# Nanobody recognition of a TfoX N-terminal domain

The target was a TfoX N-terminal domain-containing protein from the Parcubacteria group.

Target sequence: MSTSAEYTDYVLDQLSSLGVIHTSKMFGGVLLIIYGTQLGVIIEDILYFKVTAPELQTKLQTQGSQQFTYTRKDKEEPVVIKNWWSVPEEILEDRDKVVDLANITLGREDL

Starting nanobody, numbered sequentially along the chain: QVQLVESGGGLVQPGRSLRLSCAASGYDDGLDMMAWYRQAPGKQRELVASILDDGSSNYADSVKGRFTISRDNGKNTVYLQMNSLKPEDTAVYYCNVNLGSYWGQGTQVTVSS

Computed backbone of the complex, before any changes:
Amino acid sequence: MSTSAEYTDYVLDQLSSLGVIHTSKMFGGVLLIIYGTQLGVIIEDILYFKVTAPELQTKLQTQGSQQFTYTRKDKEEPVVIKNWWSVPEEILEDRDKVVDLANITLGREDL
Amino acid sequence: QVQLVESGGGLVQPGRSLRLSCAASGYDDGLDMMAWYRQAPGKQRELVASILDDGSSNYADSVKGRFTISRDNGKNTVYLQMNSLKPEDTAVYYCNVNLGSYWGQGTQVTVSS
Repeated sequence: MSTSAEYTDYVLDQLSSLGVIHTSKMFGGVLLIIYGTQLGVIIEDILYFKVTAPELQTKLQTQGSQQFTYTRKDKEEPVVIKNWWSVPEEILEDRDKVVDLANITLGREDL
Repeated sequence: QVQLVESGGGLVQPGRSLRLSCAASGYDDGLDMMAWYRQAPGKQRELVASILDDGSSNYADSVKGRFTISRDNGKNTVYLQMNSLKPEDTAVYYCNVNLGSYWGQGTQVTVSS
């Protein structure tokens, strides 16, 4: 279980217009931080953003987004980390769309 | 009402130790992931250590072997034992729950000779 450097570099390039993004290792993944705020996490080559607005969560779900989960060895059901939602591939592939989504989640733009 | 209260900071000489505590309250969801971040003057807040509710932990390279994160699930409290402190550890330390957007006031750690 790991996140590839190639995928991480791709994500950082797609988000480069946001500013300087710092990365930190975290449980087999990569945490993305911008201006001291959690922007995203990459786990198993899937990018997740912190999405708290219910309307936006619903919109992303219709595009195939799923909540971030992880599996504990002492439980059969996955643990869901609330408000972290995968960025659909069609959004990630479009630099303008993924930057727009990031700015909304950072509170820089309204939905 | 979500609340995070950090404590245990102080002014210490290099090589000494401090133990930070953070009490979390008001979270309706579980406290699945707890973490310590720090922010030095003029720098971005950075992740220092994180811990899951099963005790699994992860550390920034700069603190591995010197810092230990732990938690008491009965008290909804996360700790950071900081040994062999260096001047570059000087920062305000913040705890965080579930990669959330709420941040308390933090606790100042100053390492100076």

All structures were computed, and each reported effect reflects a model's assessment of the predicted interface rather than a measurement.

## CDR1 and CDR2 at the target's loops

The first candidate combined D29→G, at a salt bridge with target K82, and L52→F, where leucine packed against target F27 and Y70. As a result, much predicted affinity was lost relative to the reference, the best design so far and here the starting nanobody. No reliable binding mode emerged, so the lost charge and added bulk could not be judged separately.

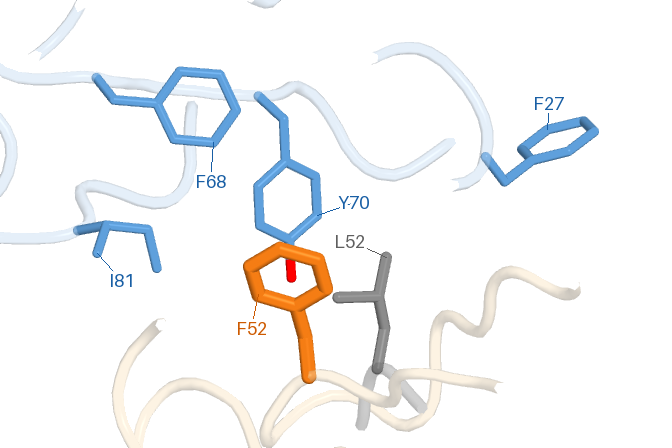
L52→F near target F27, F68, Y70 and I81, with the old side chain gray, the new one orange and target residues blue. Here and below, any dashes link polar atoms that lie close in one sampled model; the text follows the consensus of the predictions, so the two can differ.

S57→F enlarged a CDR2 residue that only grazed target F27. Against the target, this variant was predicted to perform far worse than the reference. The model could not place it confidently, and so marginal a contact offered little explanation.

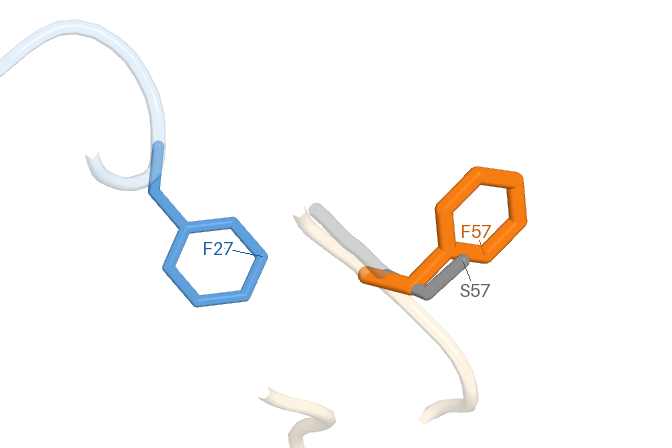
S57→F laid onto the earlier pose, beside target F27.

D53→R reversed the charge of a residue that formed a salt bridge with target R72. Against the reference, it won on predicted binding and was carried forward. R53 packed on R72 despite their like charges, while binder D32 took over the salt bridge and gained contact with target Y70. This exchange of partners may have outweighed the repulsion.

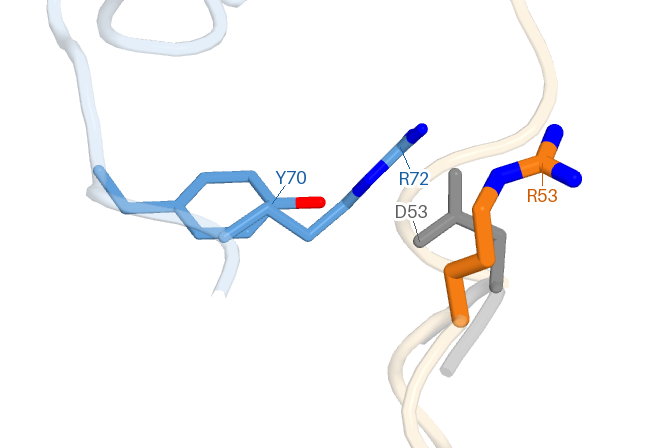
D53→R with target Y70 and R72.

D32→F then replaced that aspartate, which lay against target Y70 and V79 and paired with R72. In the modelled complex the mutation helped binding, and the candidate became the reference. The pose shifted, with F32 settling against target F68, Y70, I81 and W84, and binder M33 moving from target F27 to L31 and W84. Burying a ring in this hydrophobic cluster was probably worth more than the salt bridge.

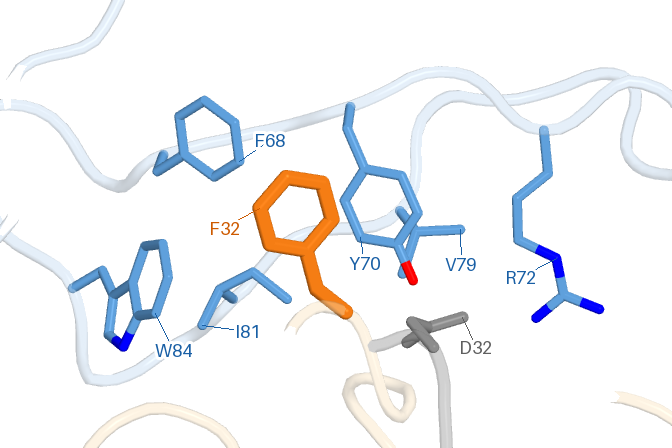
D32→F among target F68, Y70, R72, V79, I81 and W84.

The next candidate carried G30→P, S50→A and L52→E. The glycine had brushed target Y70, the serine had hydrogen-bonded to Q38, and the leucine had packed on M26. Our calculations indicated that the combination strongly disfavored complex formation. No dependable pose was found; a stiffened loop, a missing hydroxyl or a charge beside methionine could each have contributed.

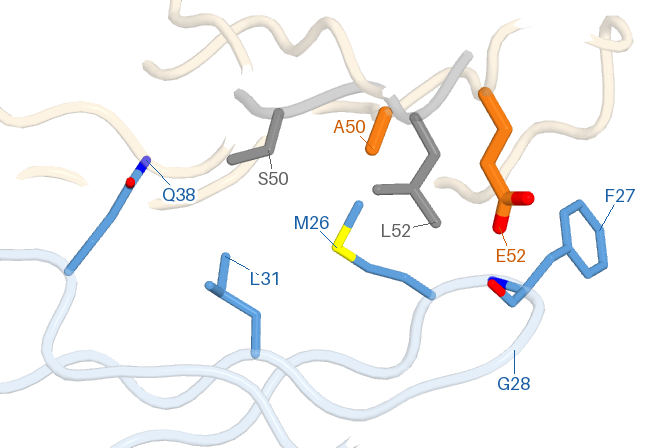
S50→A and L52→E near target M26, F27, G28, L31 and Q38.

S57→T added a methyl group at a position now without steady target contact. The variant's predicted grip loosened greatly. T57 made no steady contact either, although binder Y37 and L47 lost hydrogen bonds to the target backbone at Q38 and G36, respectively. Local contacts did not explain so large an effect.

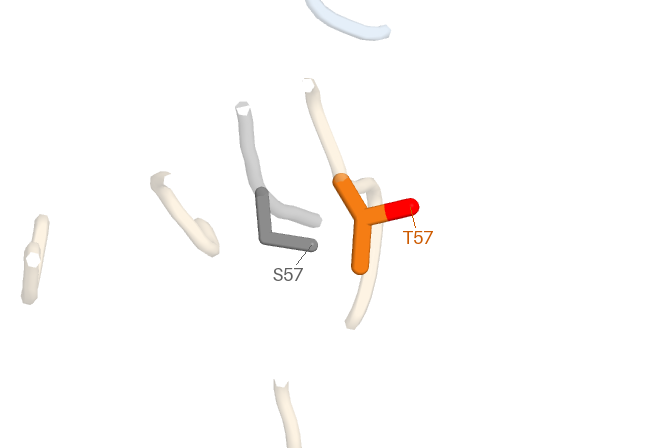
S57→T, with no target residue close enough to be drawn.

## CDR3 and the target's strands, with neighboring loop contacts

L99→Y altered the CDR3 leucine that packed against target Q38, G40, K50 and W84. As a result, predicted affinity fell sharply. The complex could not be modelled with confidence, suggesting that this site had little room for a longer, rigid side chain.

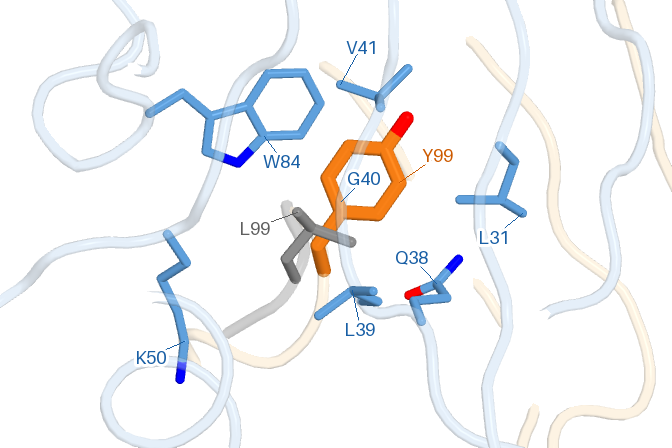
L99→Y laid onto the earlier pose, among target L31, Q38, G40, K50 and W84.

D28→Y and S50→R together replaced a salt-bridge partner of target K82 and a hydrogen-bond partner of Q38. The variant was predicted to perform much worse than the reference. Its binding mode was unresolved, and either the lost ion pair or crowding by arginine might have been responsible.

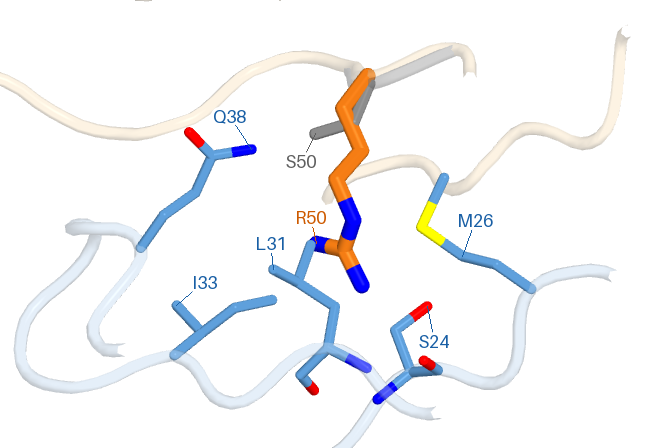
S50→R laid onto the earlier pose, near target S24, M26, L31, I33 and Q38.

F32→I changed the ring resting on target F68, Y70, I81 and W84, while S101→L removed a hydroxyl bonded to K50. Against the reference, the pair lost heavily on predicted binding. I32 kept the other partners but no longer reached F68, and L101 packed on target N83 instead of bonding to K50. Both losses were plausible causes.

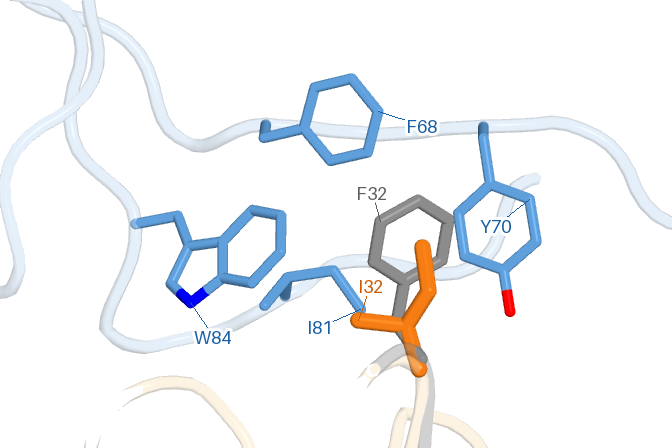
F32→I with target F68, Y70, I81 and W84.

## The aromatic cluster and its rim

S56→R replaced a serine that packed on target F27 and hydrogen-bonded to its backbone. The mutation severely hurt computed binding. Arginine retained the packing but not the bond, and binder Y37 lost its bond to the target Q38 backbone. A short hydroxyl side chain probably suited this close approach to the loop better.

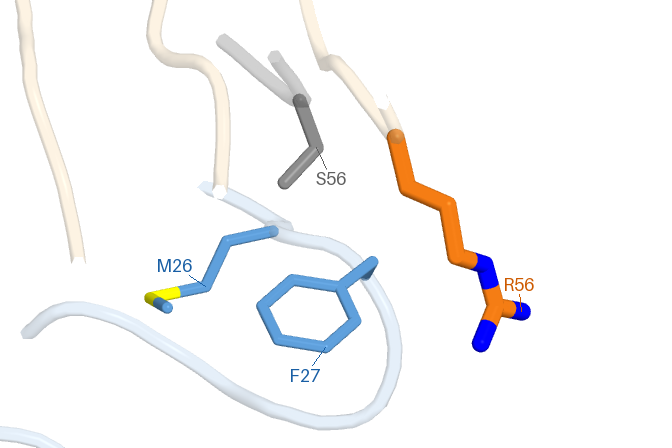
R56 replacing S56 beside target M26 and F27.

D29→E lengthened a residue lying on target I81, and R53→N shortened the one against R72. Our calculations indicated that together they strongly disfavored the complex. E29 kept I81 and bonded to the target K82 backbone, while N53 left R72 for Y70. Relieving the like-charge contact was apparently insufficient, perhaps because packing on R72 was itself useful.

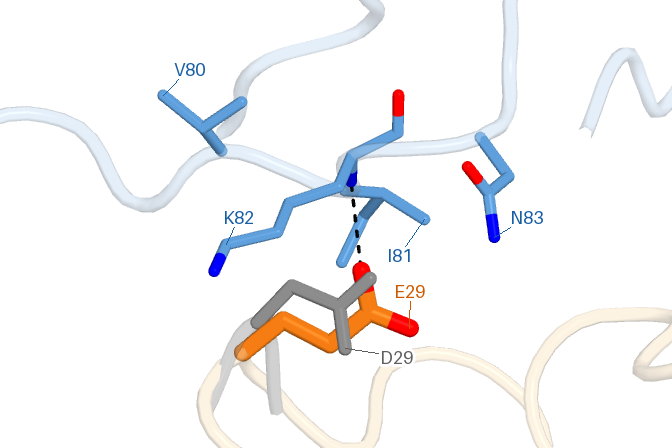
D29→E near target V80, I81, K82 and N83.

F32→R substituted a cation for the ring contacting target F68, Y70, I81 and W84. The predicted grip loosened drastically. No credible pose remained, consistent with the cost of burying charge in a largely nonpolar site.

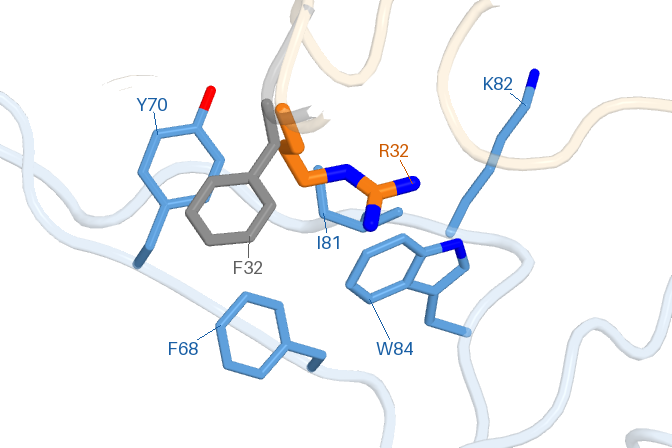
F32→R laid onto the earlier pose, among target F68, Y70, I81, K82 and W84.

F32→S put a small polar residue against the same cluster. As a result, a great deal of predicted affinity was lost. S32 only skimmed target V79, the pose shifted, and binder M33 returned from target L31 and W84 to F27. The ring thus appeared to hold neighboring residues in position as well as supplying its own packing.

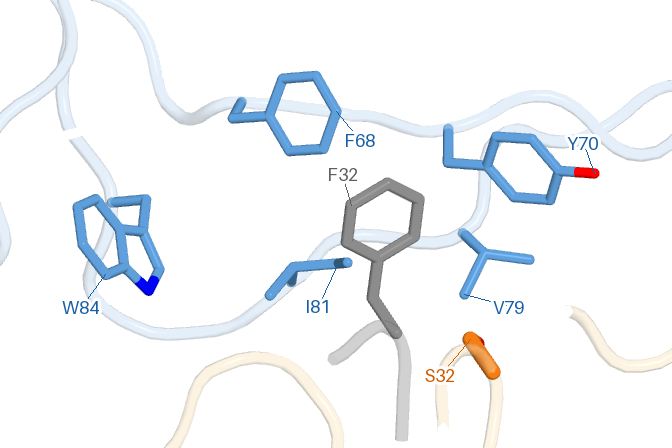
F32→S with target F68, Y70, V79, I81 and W84.

Another candidate joined R53→Y, S57→T and N58→G in CDR2. R53 had packed on target R72, S57 had lacked a steady partner, and N58 had touched and hydrogen-bonded to S24. The variant was predicted to outperform the reference and replaced it. Y53 packed on target Y70 and R72, T57 and G58 lightly touched the strand around K25 and M26, and binder F32 gained target I43. Tyrosine plausibly preserved packing without repulsion, but no mutation could be credited individually. Notably, S57→T had been unfavorable alone, so its effect was either offset or dependent on context.

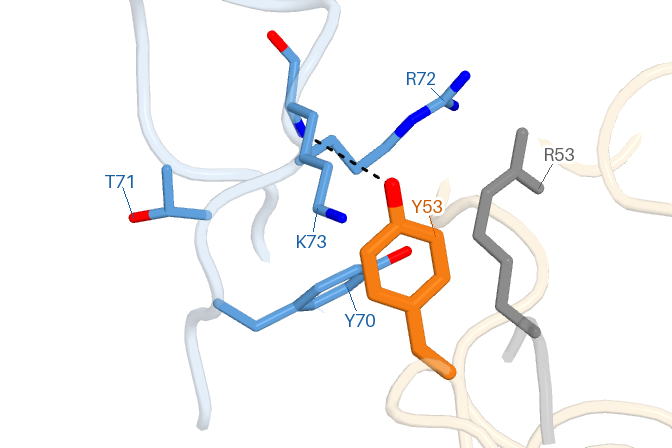
R53→Y beside target Y70, T71, R72 and K73.

G30→S and M33→L changed a glycine loosely adjoining target Y70, R72 and V79 and a methionine packed on L31 and W84. Against the reference, the pair won on predicted binding, and both were retained. S30 packed on and hydrogen-bonded to Y70, while L33 kept the methionine's partners, although binder L99 lost backbone bonds to target Q38 and K50. The added bond, a less flexible hydrophobic side chain, or both may have accounted for the gain.

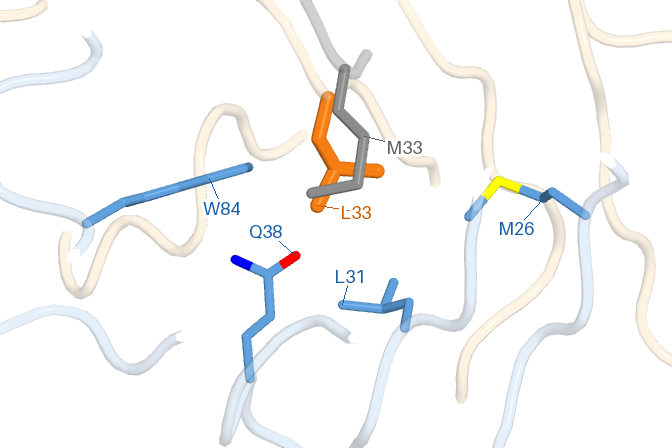
M33→L with target M26, L31, Q38 and W84.

## Contacts around target Y70, M26 and K50

S30→D replaced the serine bonded to target Y70. It came with T57→A, at a light contact with K25 and M26, and S101→I, at another with K50. In the calculations, the set hurt binding substantially. D30 kept the Y70 bond and added a salt bridge with target R72, I101 packed on K50, and A57 lost steady contact. Binder L33 also traded target L31 for M26. The new contacts gave no clear account of the decline.

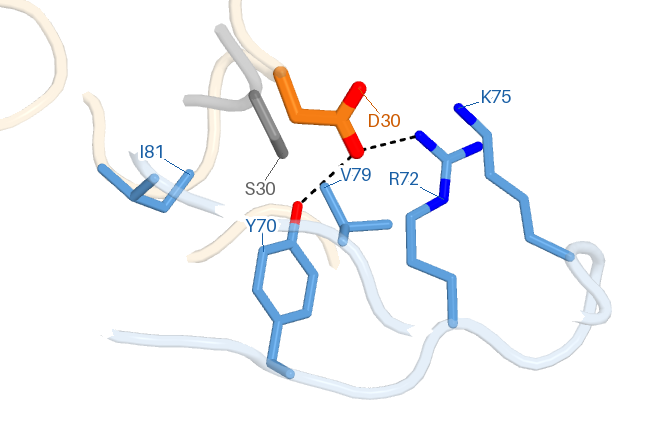
S30→D near target Y70, R72, K75, V79 and I81.

N96→Y altered a hydrogen-bond partner of target Q38, and L99→V shortened the leucine against Q38, G40, K50 and W84. Our calculations indicated that the pair weighed heavily against complex formation. The model found no trustworthy arrangement; tyrosine may have crowded Q38, or valine may have underfilled the site.

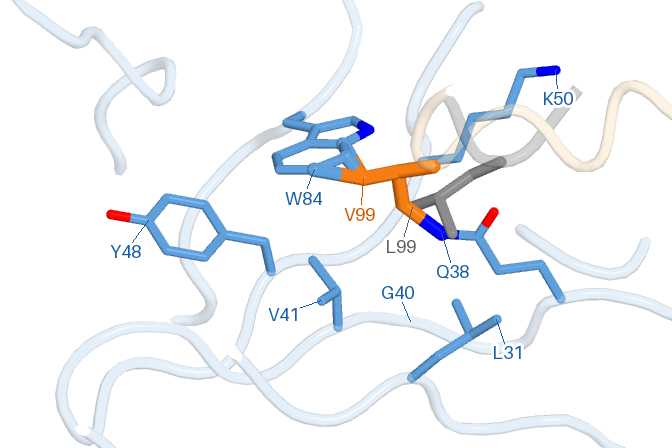
L99→V among target L31, Q38, G40, V41, Y48, K50 and W84.

V97→P and S101→Y changed residues that only marginally contacted target Q38 and K50, respectively. The variant's expected grip loosened markedly. Its placement was uncertain, and since proline removes a backbone hydrogen-bond donor, distortion of CDR3 was one possible cause.

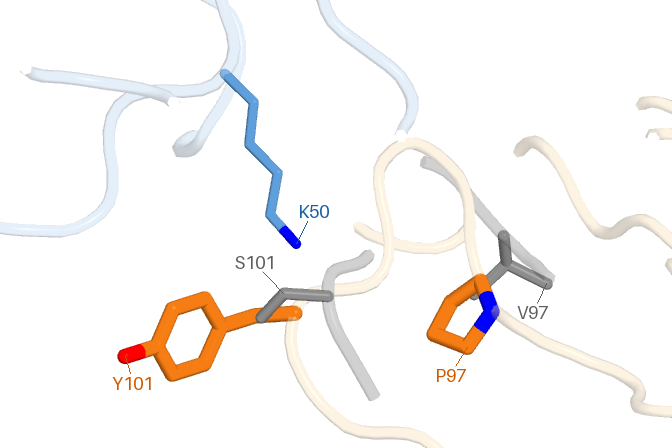
S101→Y and V97→P, shown with target K50.

I51→F, S56→L and G100→Q were introduced together. I51 had grazed target M26, S56 had packed on F27 and bonded to the G28 backbone, and the G100 backbone had bonded to Q38. As a result of these mutations, predicted affinity dropped steeply. F51 had no stable partner, L56 kept only the F27 packing, and Q100 bonded to target K50 instead. The lost bond at 56 echoed S56→R, though its share could not be isolated.

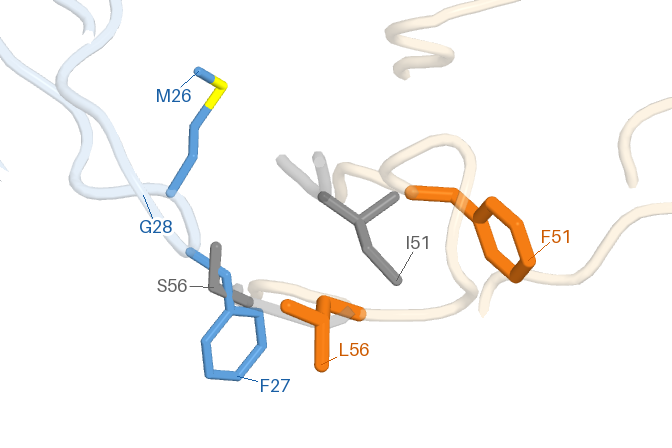
S56→L and I51→F near target M26, F27 and G28.

## The resulting interface

The best design carried G30→S, D32→F, M33→L, D53→Y, S57→T and N58→G. It was predicted to bind far better than the starting nanobody, with a confidently modelled interface.

Final sequence: QVQLVESGGGLVQPGRSLRLSCAASGYDDSLFLMAWYRQAPGKQRELVASILYDGSTGYADSVKGRFTISRDNGKNTVYLQMNSLKPEDTAVYYCNVNLGSYWGQGTQVTVSS

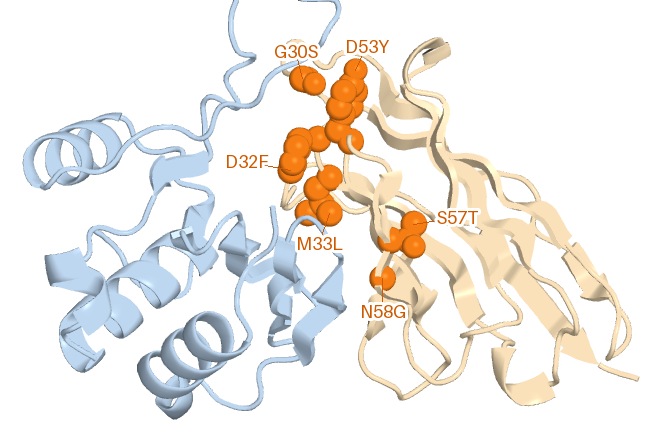
The final complex, with the target pale blue, the binder pale orange and side chains differing from the start as orange spheres.

The predictions most clearly favored phenylalanine at binder position 32, against target I43, F68, Y70, I81 and W84, and leucine at 99, against Q38, G40, K50 and W84. Around these, the preferred combination placed leucine at 33 on target L31 and W84, tyrosine at 53 on Y70 and R72, and small hydroxyl side chains at 30, 50 and 56, bonded to target Y70, S24 and the G28 backbone, respectively. Binder Y37, N96 and the G100 backbone hydrogen-bonded to target Q38, while framework Q44, R45 and L47 covered the surface around target I33, Y35 and G36.

The predictions disfavored charged or small polar residues at 32, tyrosine at 99, arginine at 56 and enlargement of 57 on its own. Prolines at 30 or 97 and hydrophobic replacements at 101 also fared poorly, though only in combinations. Overall, the calculations favored well-fitted hydrophobic packing edged by short hydrogen-bonding side chains, and an added salt bridge was no guarantee of improvement.